Mutations in a minibinder against a Hylemonella gracilis response regulator receiver

The starting design is a helical minibinder of 91 residues, modelled with its second and third helices against a response regulator receiver from Hylemonella gracilis. The target sequence may represent a single domain of the protein.

Target: MFEMLEWVIVIEFDPLVRALLVEWLEEIRPGVLSFDGRQVLPAVGASLVVVDLGNDRRQGADNIRRLRTLYPGVPLLGLSTQAREGIAAGGEAARRLGVDMLLPKPCERELLLQAARTLMAVT

Starting design: MIERLRRIVRDNPDPRKNEDYMQAILGLAYFFAEVVEDAERNGVSEENRDQAEAALKAVRQFRRRYGDKLAEARELADLIIALAEEFLAAN

Computed backbone of the complex, before any changes:
Amino acid sequence: MFEMLEWVIVIEFDPLVRALLVEWLEEIRPGVLSFDGRQVLPAVGASLVVVDLGNDRRQGADNIRRLRTLYPGVPLLGLSTQAREGIAAGGEAARRLGVDMLLPKPCERELLLQAARTLMAVT
Amino acid sequence: MIERLRRIVRDNPDPRKNEDYMQAILGLAYFFAEVVEDAERNGVSEENRDQAEAALKAVRQFRRRYGDKLAEARELADLIIALAEEFLAAN
């Protein structure tokens, strides 16, 4: 019997932003995978999914439902141009989108790392 | 080559006993081994090909980023890449 292993998964269409998010998240732990959102995702264990919600609310909501099915119980950190800087972690906007936290794009490094550490909750 | 992968998967039933790099690549090994097993049992499907491509892309990222961290993990990554490429070329 095998247990699923934990990855940090980044889903971001912009290749430069995707590379930057991977670089930042590796400061917390090794084992980061990244995808552009148009690929089939592997069924592997994950400790966090960082997902760009894009500008289309319906597409973003559909993506979140798929991620909840593929990675059940895994924290989702959403990135959105519609999130206000400095406000939105864990709020009503995050709940409406179905993510556990919501951060603005462009996202500041320290804010991303703080949110990721909070969601991954080292005990 | 596939029998070598299956042996590695069998011999590592608890991946959490391994270093982080080995733990990570073993997860991808389990994923790909299941794709091959399903294809052998039920015939190759479009889903199997998509899953093999996903495994290949993920293992290539691992190999590129972490391949210098632990030789055992790199060797397993290279094995999975070779097997996934062979699977996709044949199917």
């Amino acid at each position: 019997m095998f247990e699923m292993l934990e990855w940090v998964i980044v889903i971001e269409f912009d290749p430069l932003v995707r590379a930057l998010l991977v670089e930042w998240l590796e400061e917390i732990r090794p084992g980061v995978l990244s995808f552009d959102g148009r690929q089939v995702l592997p069924a592997v264990g994950a400790s966090l999914v960082v997902v760009d919600l894009g500008n289309d609310r319906r597409q973003g909501a559909d993506n979140i439902r798929r991620l909840r099915t593929l990675y059940p119980g895994v924290p989702l950190l959403g990135l959105s141009t519609q999130a206000r800087e400095g406000i939105a972690a864990g709020g009503e906007a995050a709940r409406r989108l179905g993510v556990d936290m919501l951060l603005p794009k462009p996202c500041e490094r320290e804010l991303l790392l703080q949110a990721a550490r909070t969601l991954m909750a080292v005990t | 080559m596939i029998e070598r992968l299956r042996r590695i998967v069998r011999d590592n039933p608890d991946p959490r006993k391994n270093e982080d790099y080995m733990q990570a690549i073993l997860g991808l090994a389990y994923f790909f081994a299941e794709v091959v097993e399903d294809a052998e049992r039920n015939g190759v499907s479009e889903e199997n090909r998509d899953q093999a491509e996903a495994a290949l892309k993920a293992v290539r990222q691992f190999r590129r980023r972490y391949g210098d961290k632990l030789a055992e993990a790199r060797e397993l990554a290279d094995l999975i890449i070779a097997l996934a490429e062979e699977f996709l070329a044949a199917n």

On binder helix 2, Ala24 and Leu28 rest against target Trp7, and Phe31 meets the target loop at Pro42 and Ala43. Helix 3 places Asp50 and Ala54 against target Val40, Ala58 and Gln61 along the target strand containing Leu33, and Arg65 and Tyr66 beside target Glu26. Structures and outcomes are both computed, with a score of the predicted interface standing in for laboratory measurement. Each variant is made from and compared with the working design, the best one so far.

1. A58G and R65Q, both in helix 3, give a variant that is far inferior by the score. In the starting design, Ala58 touches target Leu33, while Arg65 lies against target Val22 and forms a salt bridge with Glu26. Glycine removes a methyl group and tends to loosen helices, and glutamine lacks the positive charge. Either could matter, but the variant has no reliable placement from which to read new contacts.

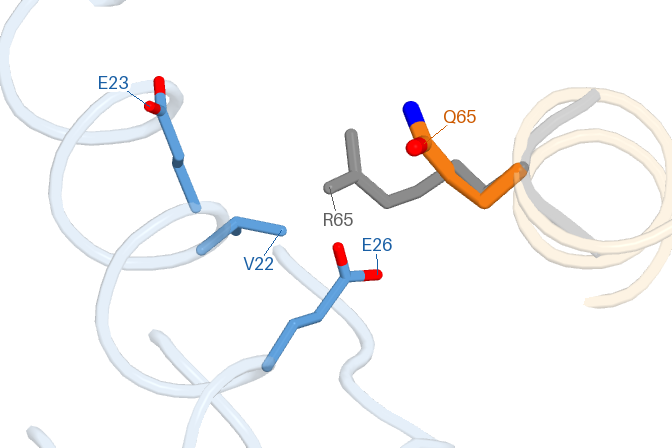
R65Q on the earlier design's pose, with the old side chain in gray, the new one in orange, and target Val22, Glu23 and Glu26 in blue. The close-ups each come from a single predicted structure, whose polar contacts are dashed; the discussion ignores those that don't recur across predictions.

2. Combining D50S with A58H in helix 3 is also far inferior. Asp50 originally meets target Val40, and Ala58 meets target Leu33. Serine shortens the first side chain, while histidine puts a ring where only a methyl group sat. Crowding at the strand is plausible, although the new arrangement is uncertain and the two effects cannot be separated.

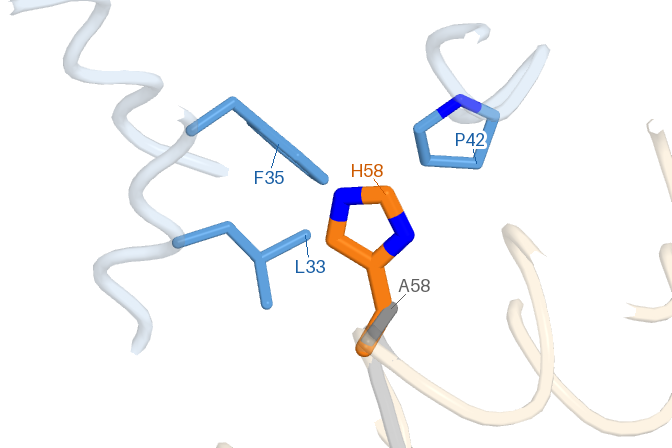
A58H on the earlier design's pose, with target Leu33, Phe35 and Pro42.

3. L28M, in helix 2, is inferior by the score. Leu28 lies against target Trp7, and with methionine the binder is no longer placed with confidence. Both side chains are nonpolar, so the indole ring may be better matched by branched leucine than by a flexible, unbranched chain.

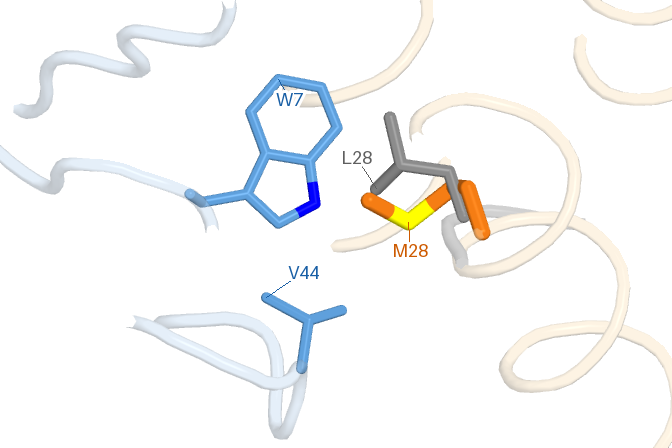
L28M beside target Trp7 and Val44.

4. The score rates the helix 3 pair A54L and Q61M far inferior. Ala54 contacts target Val40, and Gln61 lies over target Leu33 and Ser34, hydrogen bonding to the serine's backbone and side chain. Methionine cannot replace those bonds, and leucine may be too large for the alanine site. No dependable pose emerges to distinguish these explanations.

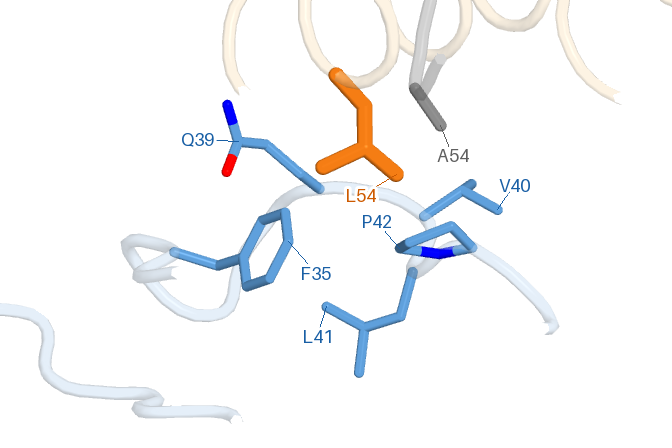
A54L with target Phe35, Gln39, Val40 and Pro42.

5. L26Y, in helix 2, leaves the score essentially unchanged and is not kept. Leu26 has no consistent partner, whereas the tyrosine reaches target Phe2. Binder Pro15 also gains contact with Phe2, but binder Gln23 loses target Leu5. This reshuffling near the target's N terminus brings no net predicted benefit.

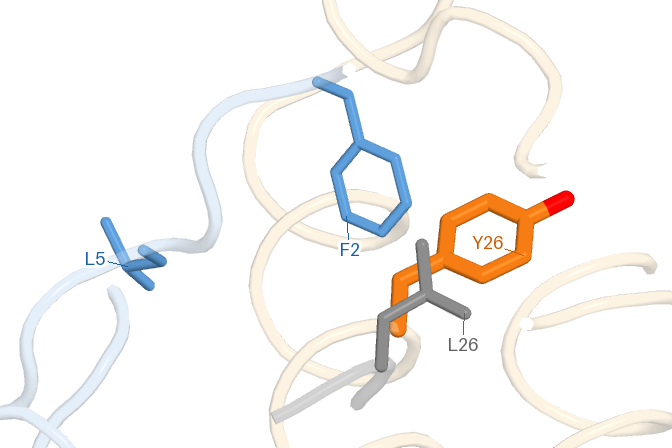
L26Y near target Phe2 and Leu5.

6. With P13Y in the loop after helix 1 and Y66E in helix 3, the variant is far inferior. Pro13 only grazes target Phe2, but Tyr66 nestles against target Glu26, Pro30 and Gly31 and hydrogen bonds to Glu26 and the backbone of Gly31 and Val32. The new contacts are unresolved. Exchanging that ring for a negative charge near Glu26 is a likely cost, though P13Y may contribute.

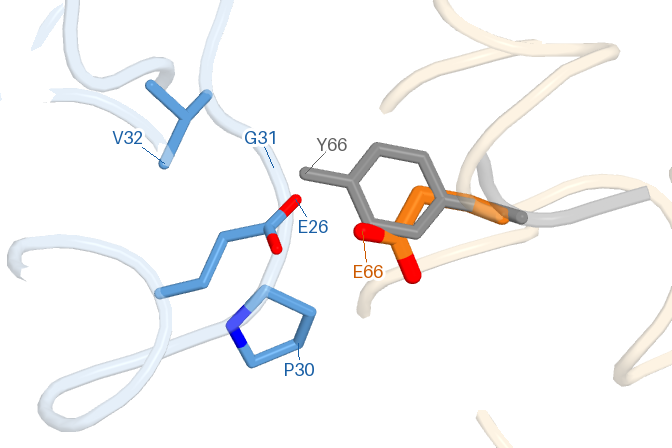
Y66E on the earlier design's pose, with target Glu26, Pro30, Gly31 and Val32.

7. Q61Y alone is far inferior by the score. Glutamine's amide hydrogen bonds to target Ser34, and with tyrosine in its place the binder finds no convincing position. A bulky ring probably cannot reproduce this close polar fit to the strand.

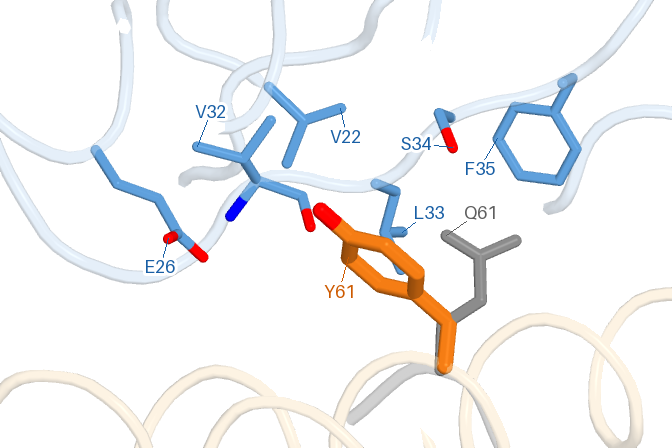
Q61Y with target Val32, Leu33, Ser34 and Phe35.

8. The loop mutation P13S, together with R65Y in helix 3, proves inferior. Pro13 has only a marginal contact with target Phe2 to lose, whereas tyrosine cannot maintain the salt bridge from Arg65 to target Glu26. The missing charge is a reasonable suspect, but it is not isolated and the variant's pose is uncertain.

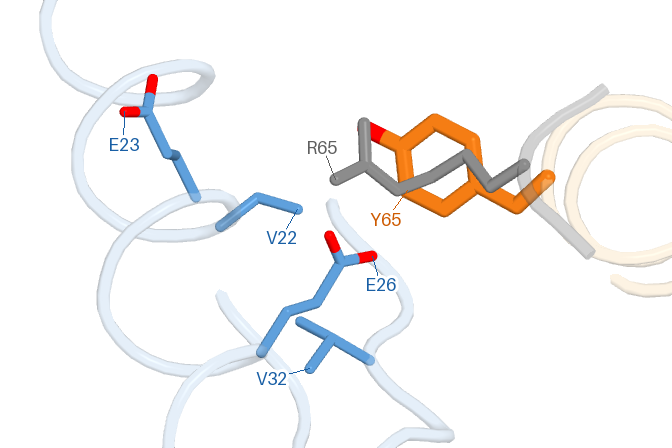
R65Y with target Val22, Glu23, Glu26 and Val32.

9. F31I in helix 2 and A58G in helix 3 are jointly inferior by the score. They shrink the side chains that meet target Pro42 and Ala43, and target Leu33, respectively, and no trustworthy complex results. Both variants containing Gly58 fall behind, which suggests a preference for alanine, although each carries a second mutation.

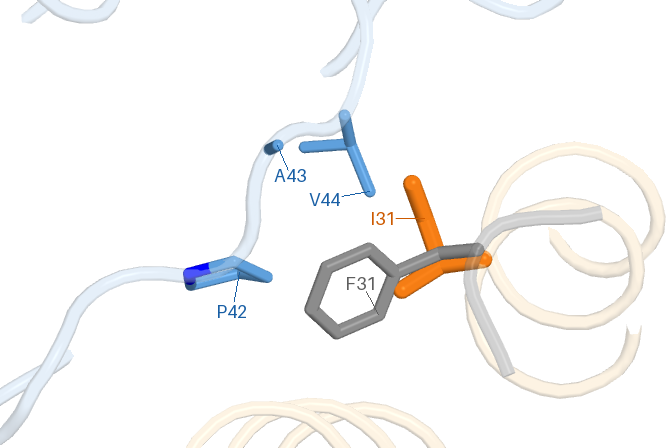
F31I beside target Pro42, Ala43 and Val44.

10. A24M in helix 2 and K57M in helix 3 are jointly far superior by the score, and both enter the working design. Ala24 touches only target Trp7, while Met24 keeps that contact and extends to target Pro30 and Gly31. Met57 settles against target Gln39, which the lysine scarcely reaches. The methionines appear to improve packing at two separate sites, but their individual shares are unknown.

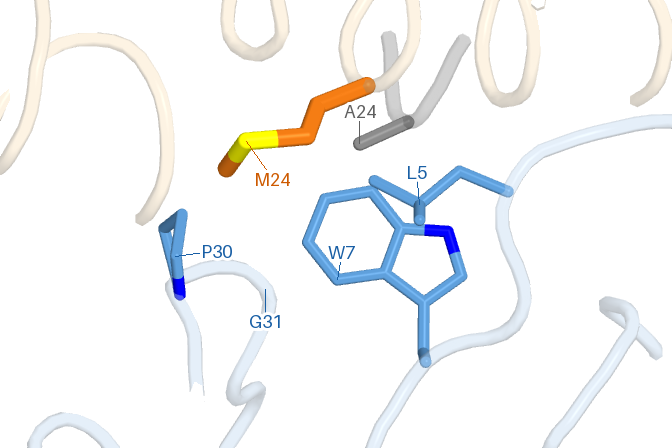
A24M with target Leu5, Trp7, Pro30 and Gly31.

11. Introducing A54Y and A58Y into helix 3 makes the variant far inferior to the new working design. There, Ala54 fits against target Val40 and Pro42, and Ala58 against target Leu33. Two large rings probably keep the helix from approaching so closely, though the modelled placement is too doubtful to confirm it.

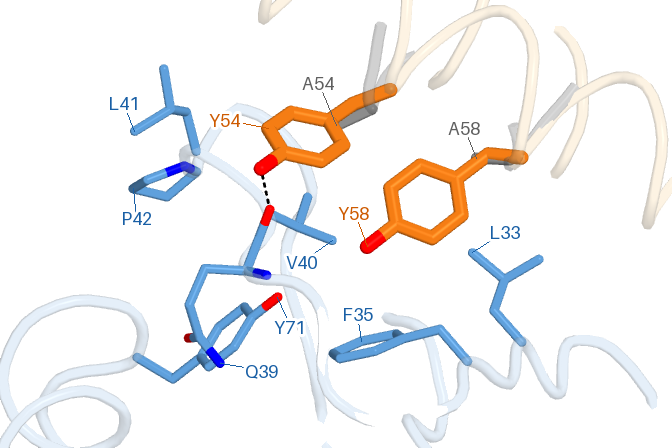
A54Y and A58Y with target Leu33, Phe35, Val40 and Pro42.

12. The helix 2 pair G27N and F31L is superior by the score and is carried forward. Gly27 has no regular contact, whereas Asn27 hydrogen bonds to target Trp7. Leu31 retains target Ala43 but gives up the phenylalanine's contacts with Pro42 and Val44. The new bond may outweigh the reduced packing, or the smaller leucine may itself help the helix settle.

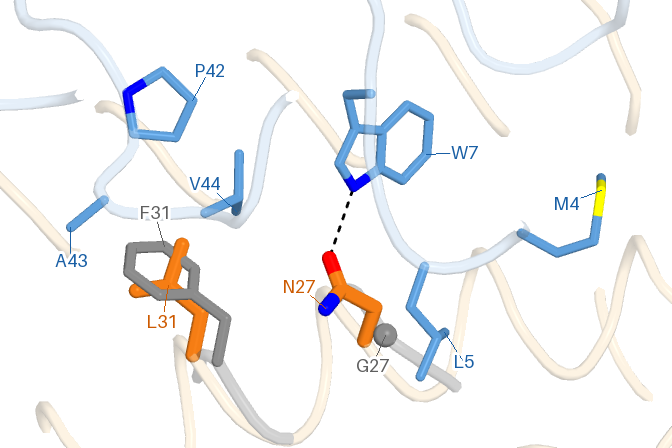
G27N and F31L with target Trp7, Pro42, Ala43 and Val44.

13. D50N with Y66N, both in helix 3, is inferior. The binder adopts a different pose, in which Asn50 hydrogen bonds to the backbone of target Ala43 instead of lying against Val40. Asn66 has no stable partner, whereas Tyr66 engages target Glu26, Pro30 and Gly31. Asparagine may be too short to hold this end of the helix in place, although D50N could also drive the shift.

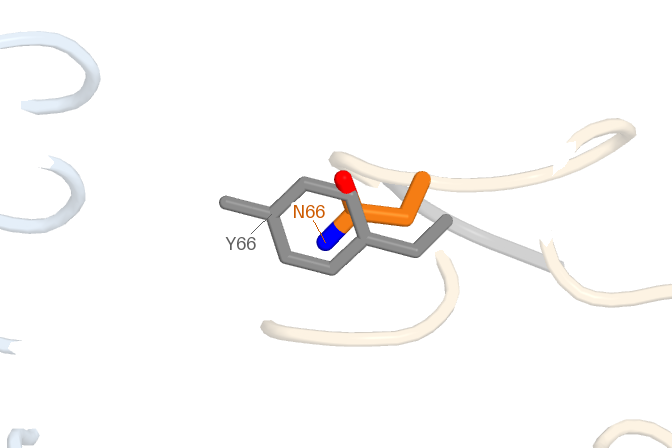
Y66N, with the earlier binder superimposed on the new pose.

14. P15L in the loop and A55Y in helix 3 score about level with the working design, and neither is retained. Both positions previously lack a consistent contact. Leu15 now meets target Phe2, and Tyr55 lies against target Pro42 and hydrogen bonds to the Ala43 backbone. Meanwhile, binder Leu31 moves from target Ala43 to Val44. The added contacts do not translate into stronger predicted binding.

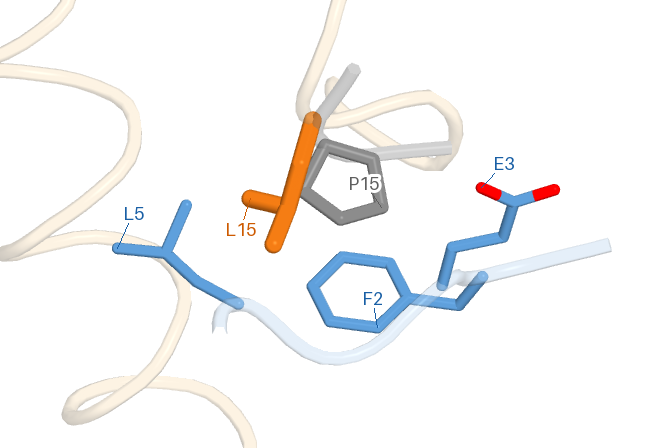
P15L near target Phe2, Glu3 and Leu5.

15. A55Y on its own is likewise equivalent by the score and is set aside. The tyrosine makes the same contacts with target Pro42 and Ala43, and binder Leu31 again switches to Val44. P15L therefore seems to add little, and the tyrosine's gains may be offset by the rearrangement beside it.

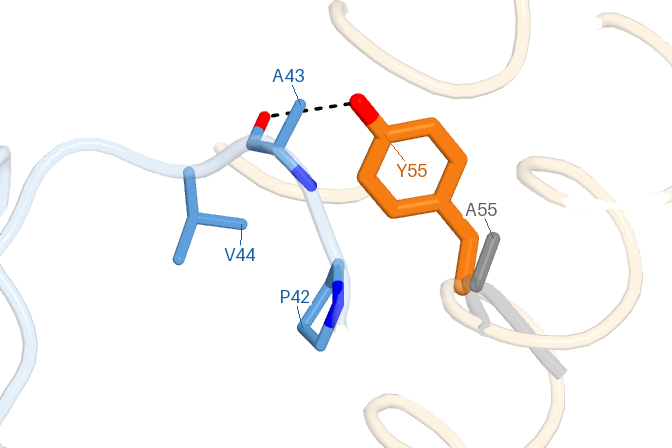
A55Y beside target Pro42, Ala43 and Val44.

16. By the score, L28R in helix 2 is far inferior. It replaces the leucine on target Trp7 with a long, charged side chain, and the complex can no longer be modelled reliably. Arginine can stack on tryptophan, but here the cost of burying its charge may dominate. Together with L28M, this suggests that both shape and nonpolar character matter.

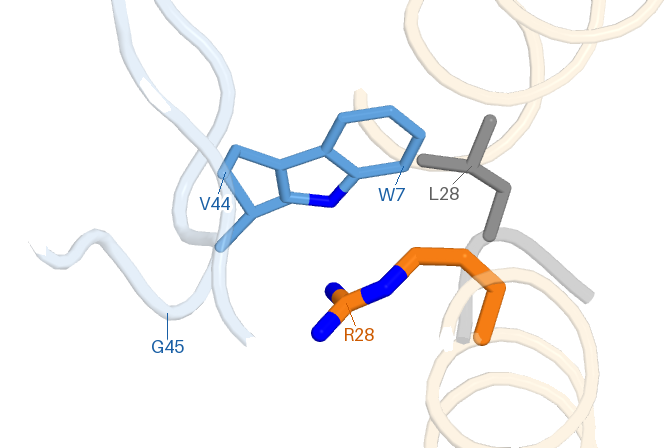
L28R with target Trp7, Val44 and Gly45.

17. Pairing P15L in the loop with M57F in helix 3 makes no appreciable difference, so the working design stands. Leu15, like the proline, has no lasting contact here. Met57 now only brushes target Gln39, while Phe57 rests on both Gln39 and Phe35. Binder Met24 gains target Gly31, and binder Tyr66 loses target Pro30. Position 57 seems to accept a ring without clear benefit.

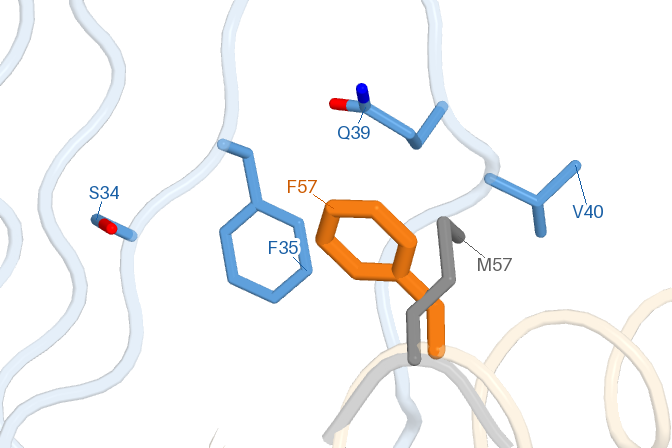
M57F with target Ser34, Phe35, Gln39 and Val40.

18. The neighbouring mutations R65E and Y66F yield a far inferior variant. Glu65 puts a negative charge near target Glu26, where arginine forms a salt bridge. Phe66 lacks tyrosine's hydroxyl, loses the hydrogen bonds to target Glu26 and Gly31, and only skims that surface. Binder Asn27 also trades its bond to target Trp7 for one to the Leu5 backbone. Charge repulsion and lost hydrogen bonds are both plausible causes.

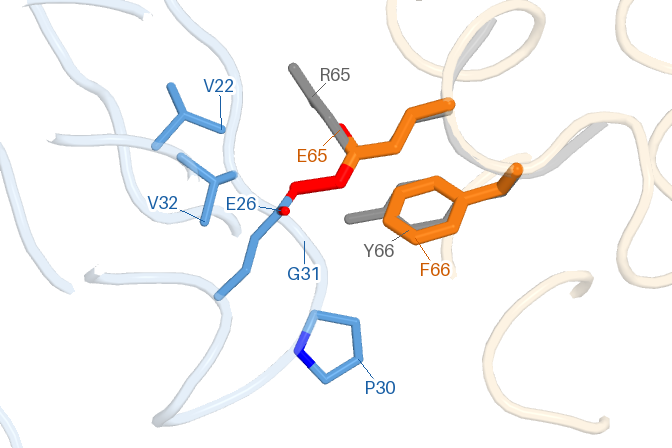
R65E and Y66F with target Val22, Glu26, Pro30 and Gly31.

19. N18H, in the loop before helix 2, is superior by the score and joins the working design. Neither asparagine nor histidine touches the target consistently, so the contacts do not explain the gain. An indirect effect on the loop's shape is possible.

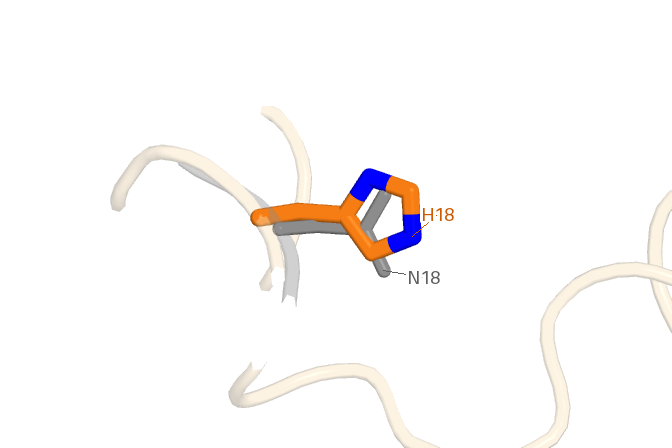
N18H in the binder, with no target residue close enough to be drawn.

The best design overall carries N18H, A24M, G27N, F31L and K57M. It is far superior to the starting design by the score, and its interface is predicted with confidence.

Final design: MIERLRRIVRDNPDPRKHEDYMQMILNLAYLFAEVVEDAERNGVSEENRDQAEAALMAVRQFRRRYGDKLAEARELADLIIALAEEFLAAN

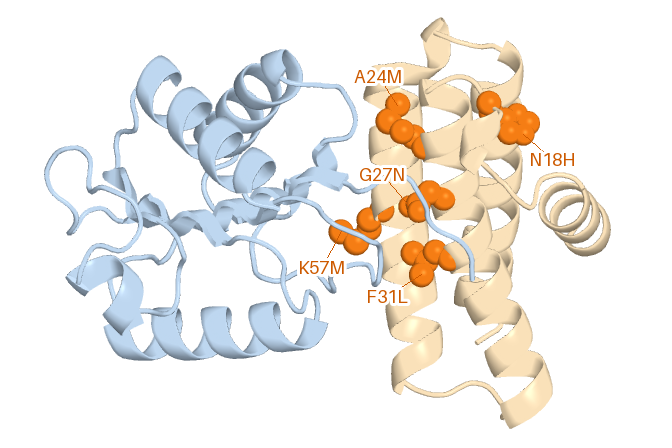
The final complex, with the target in pale blue, the binder in pale orange and the side chains that differ from the start as orange spheres.

The predictions favor a binder whose helix 2 surrounds target Trp7. This means leucine at position 28, a long nonpolar methionine at 24 that also reaches target Leu5, Pro30 and Gly31, and a hydrogen-bonding asparagine at 27, with leucine at 31 against target Ala43. The choices at 24, 27 and 31, like methionine at 57, are supported as members of pairs. In the final model, binder Pro15 also meets target Phe2 and Met4, binder Arg16 forms a salt bridge with target Glu3, and binder Gln51 hydrogen bonds to the target backbone at Leu41 and Ala43, although Arg16 and Gln51 are untested. Histidine is favored at 18 without a direct contact.

Along helix 3, the predictions favor small alanines at 54 and 58 against target Val40, Pro42 and Leu33, and a glutamine amide at 61 for target Ser34. Around target Glu26, they favor a positive arginine at 65 and a tyrosine at 66 that supplies both ring and hydroxyl. Of these five positions, only 61 is mutated alone. The changes to avoid are bulk at 54 or 58, glycine at 58, loss of the amide at 61, negative charge or lost polar bonds near Glu26, and methionine or arginine at 28. Extra contacts from binder positions 15, 26 and 55, or a ring at 57, are tolerated but bring no clear gain in predicted binding.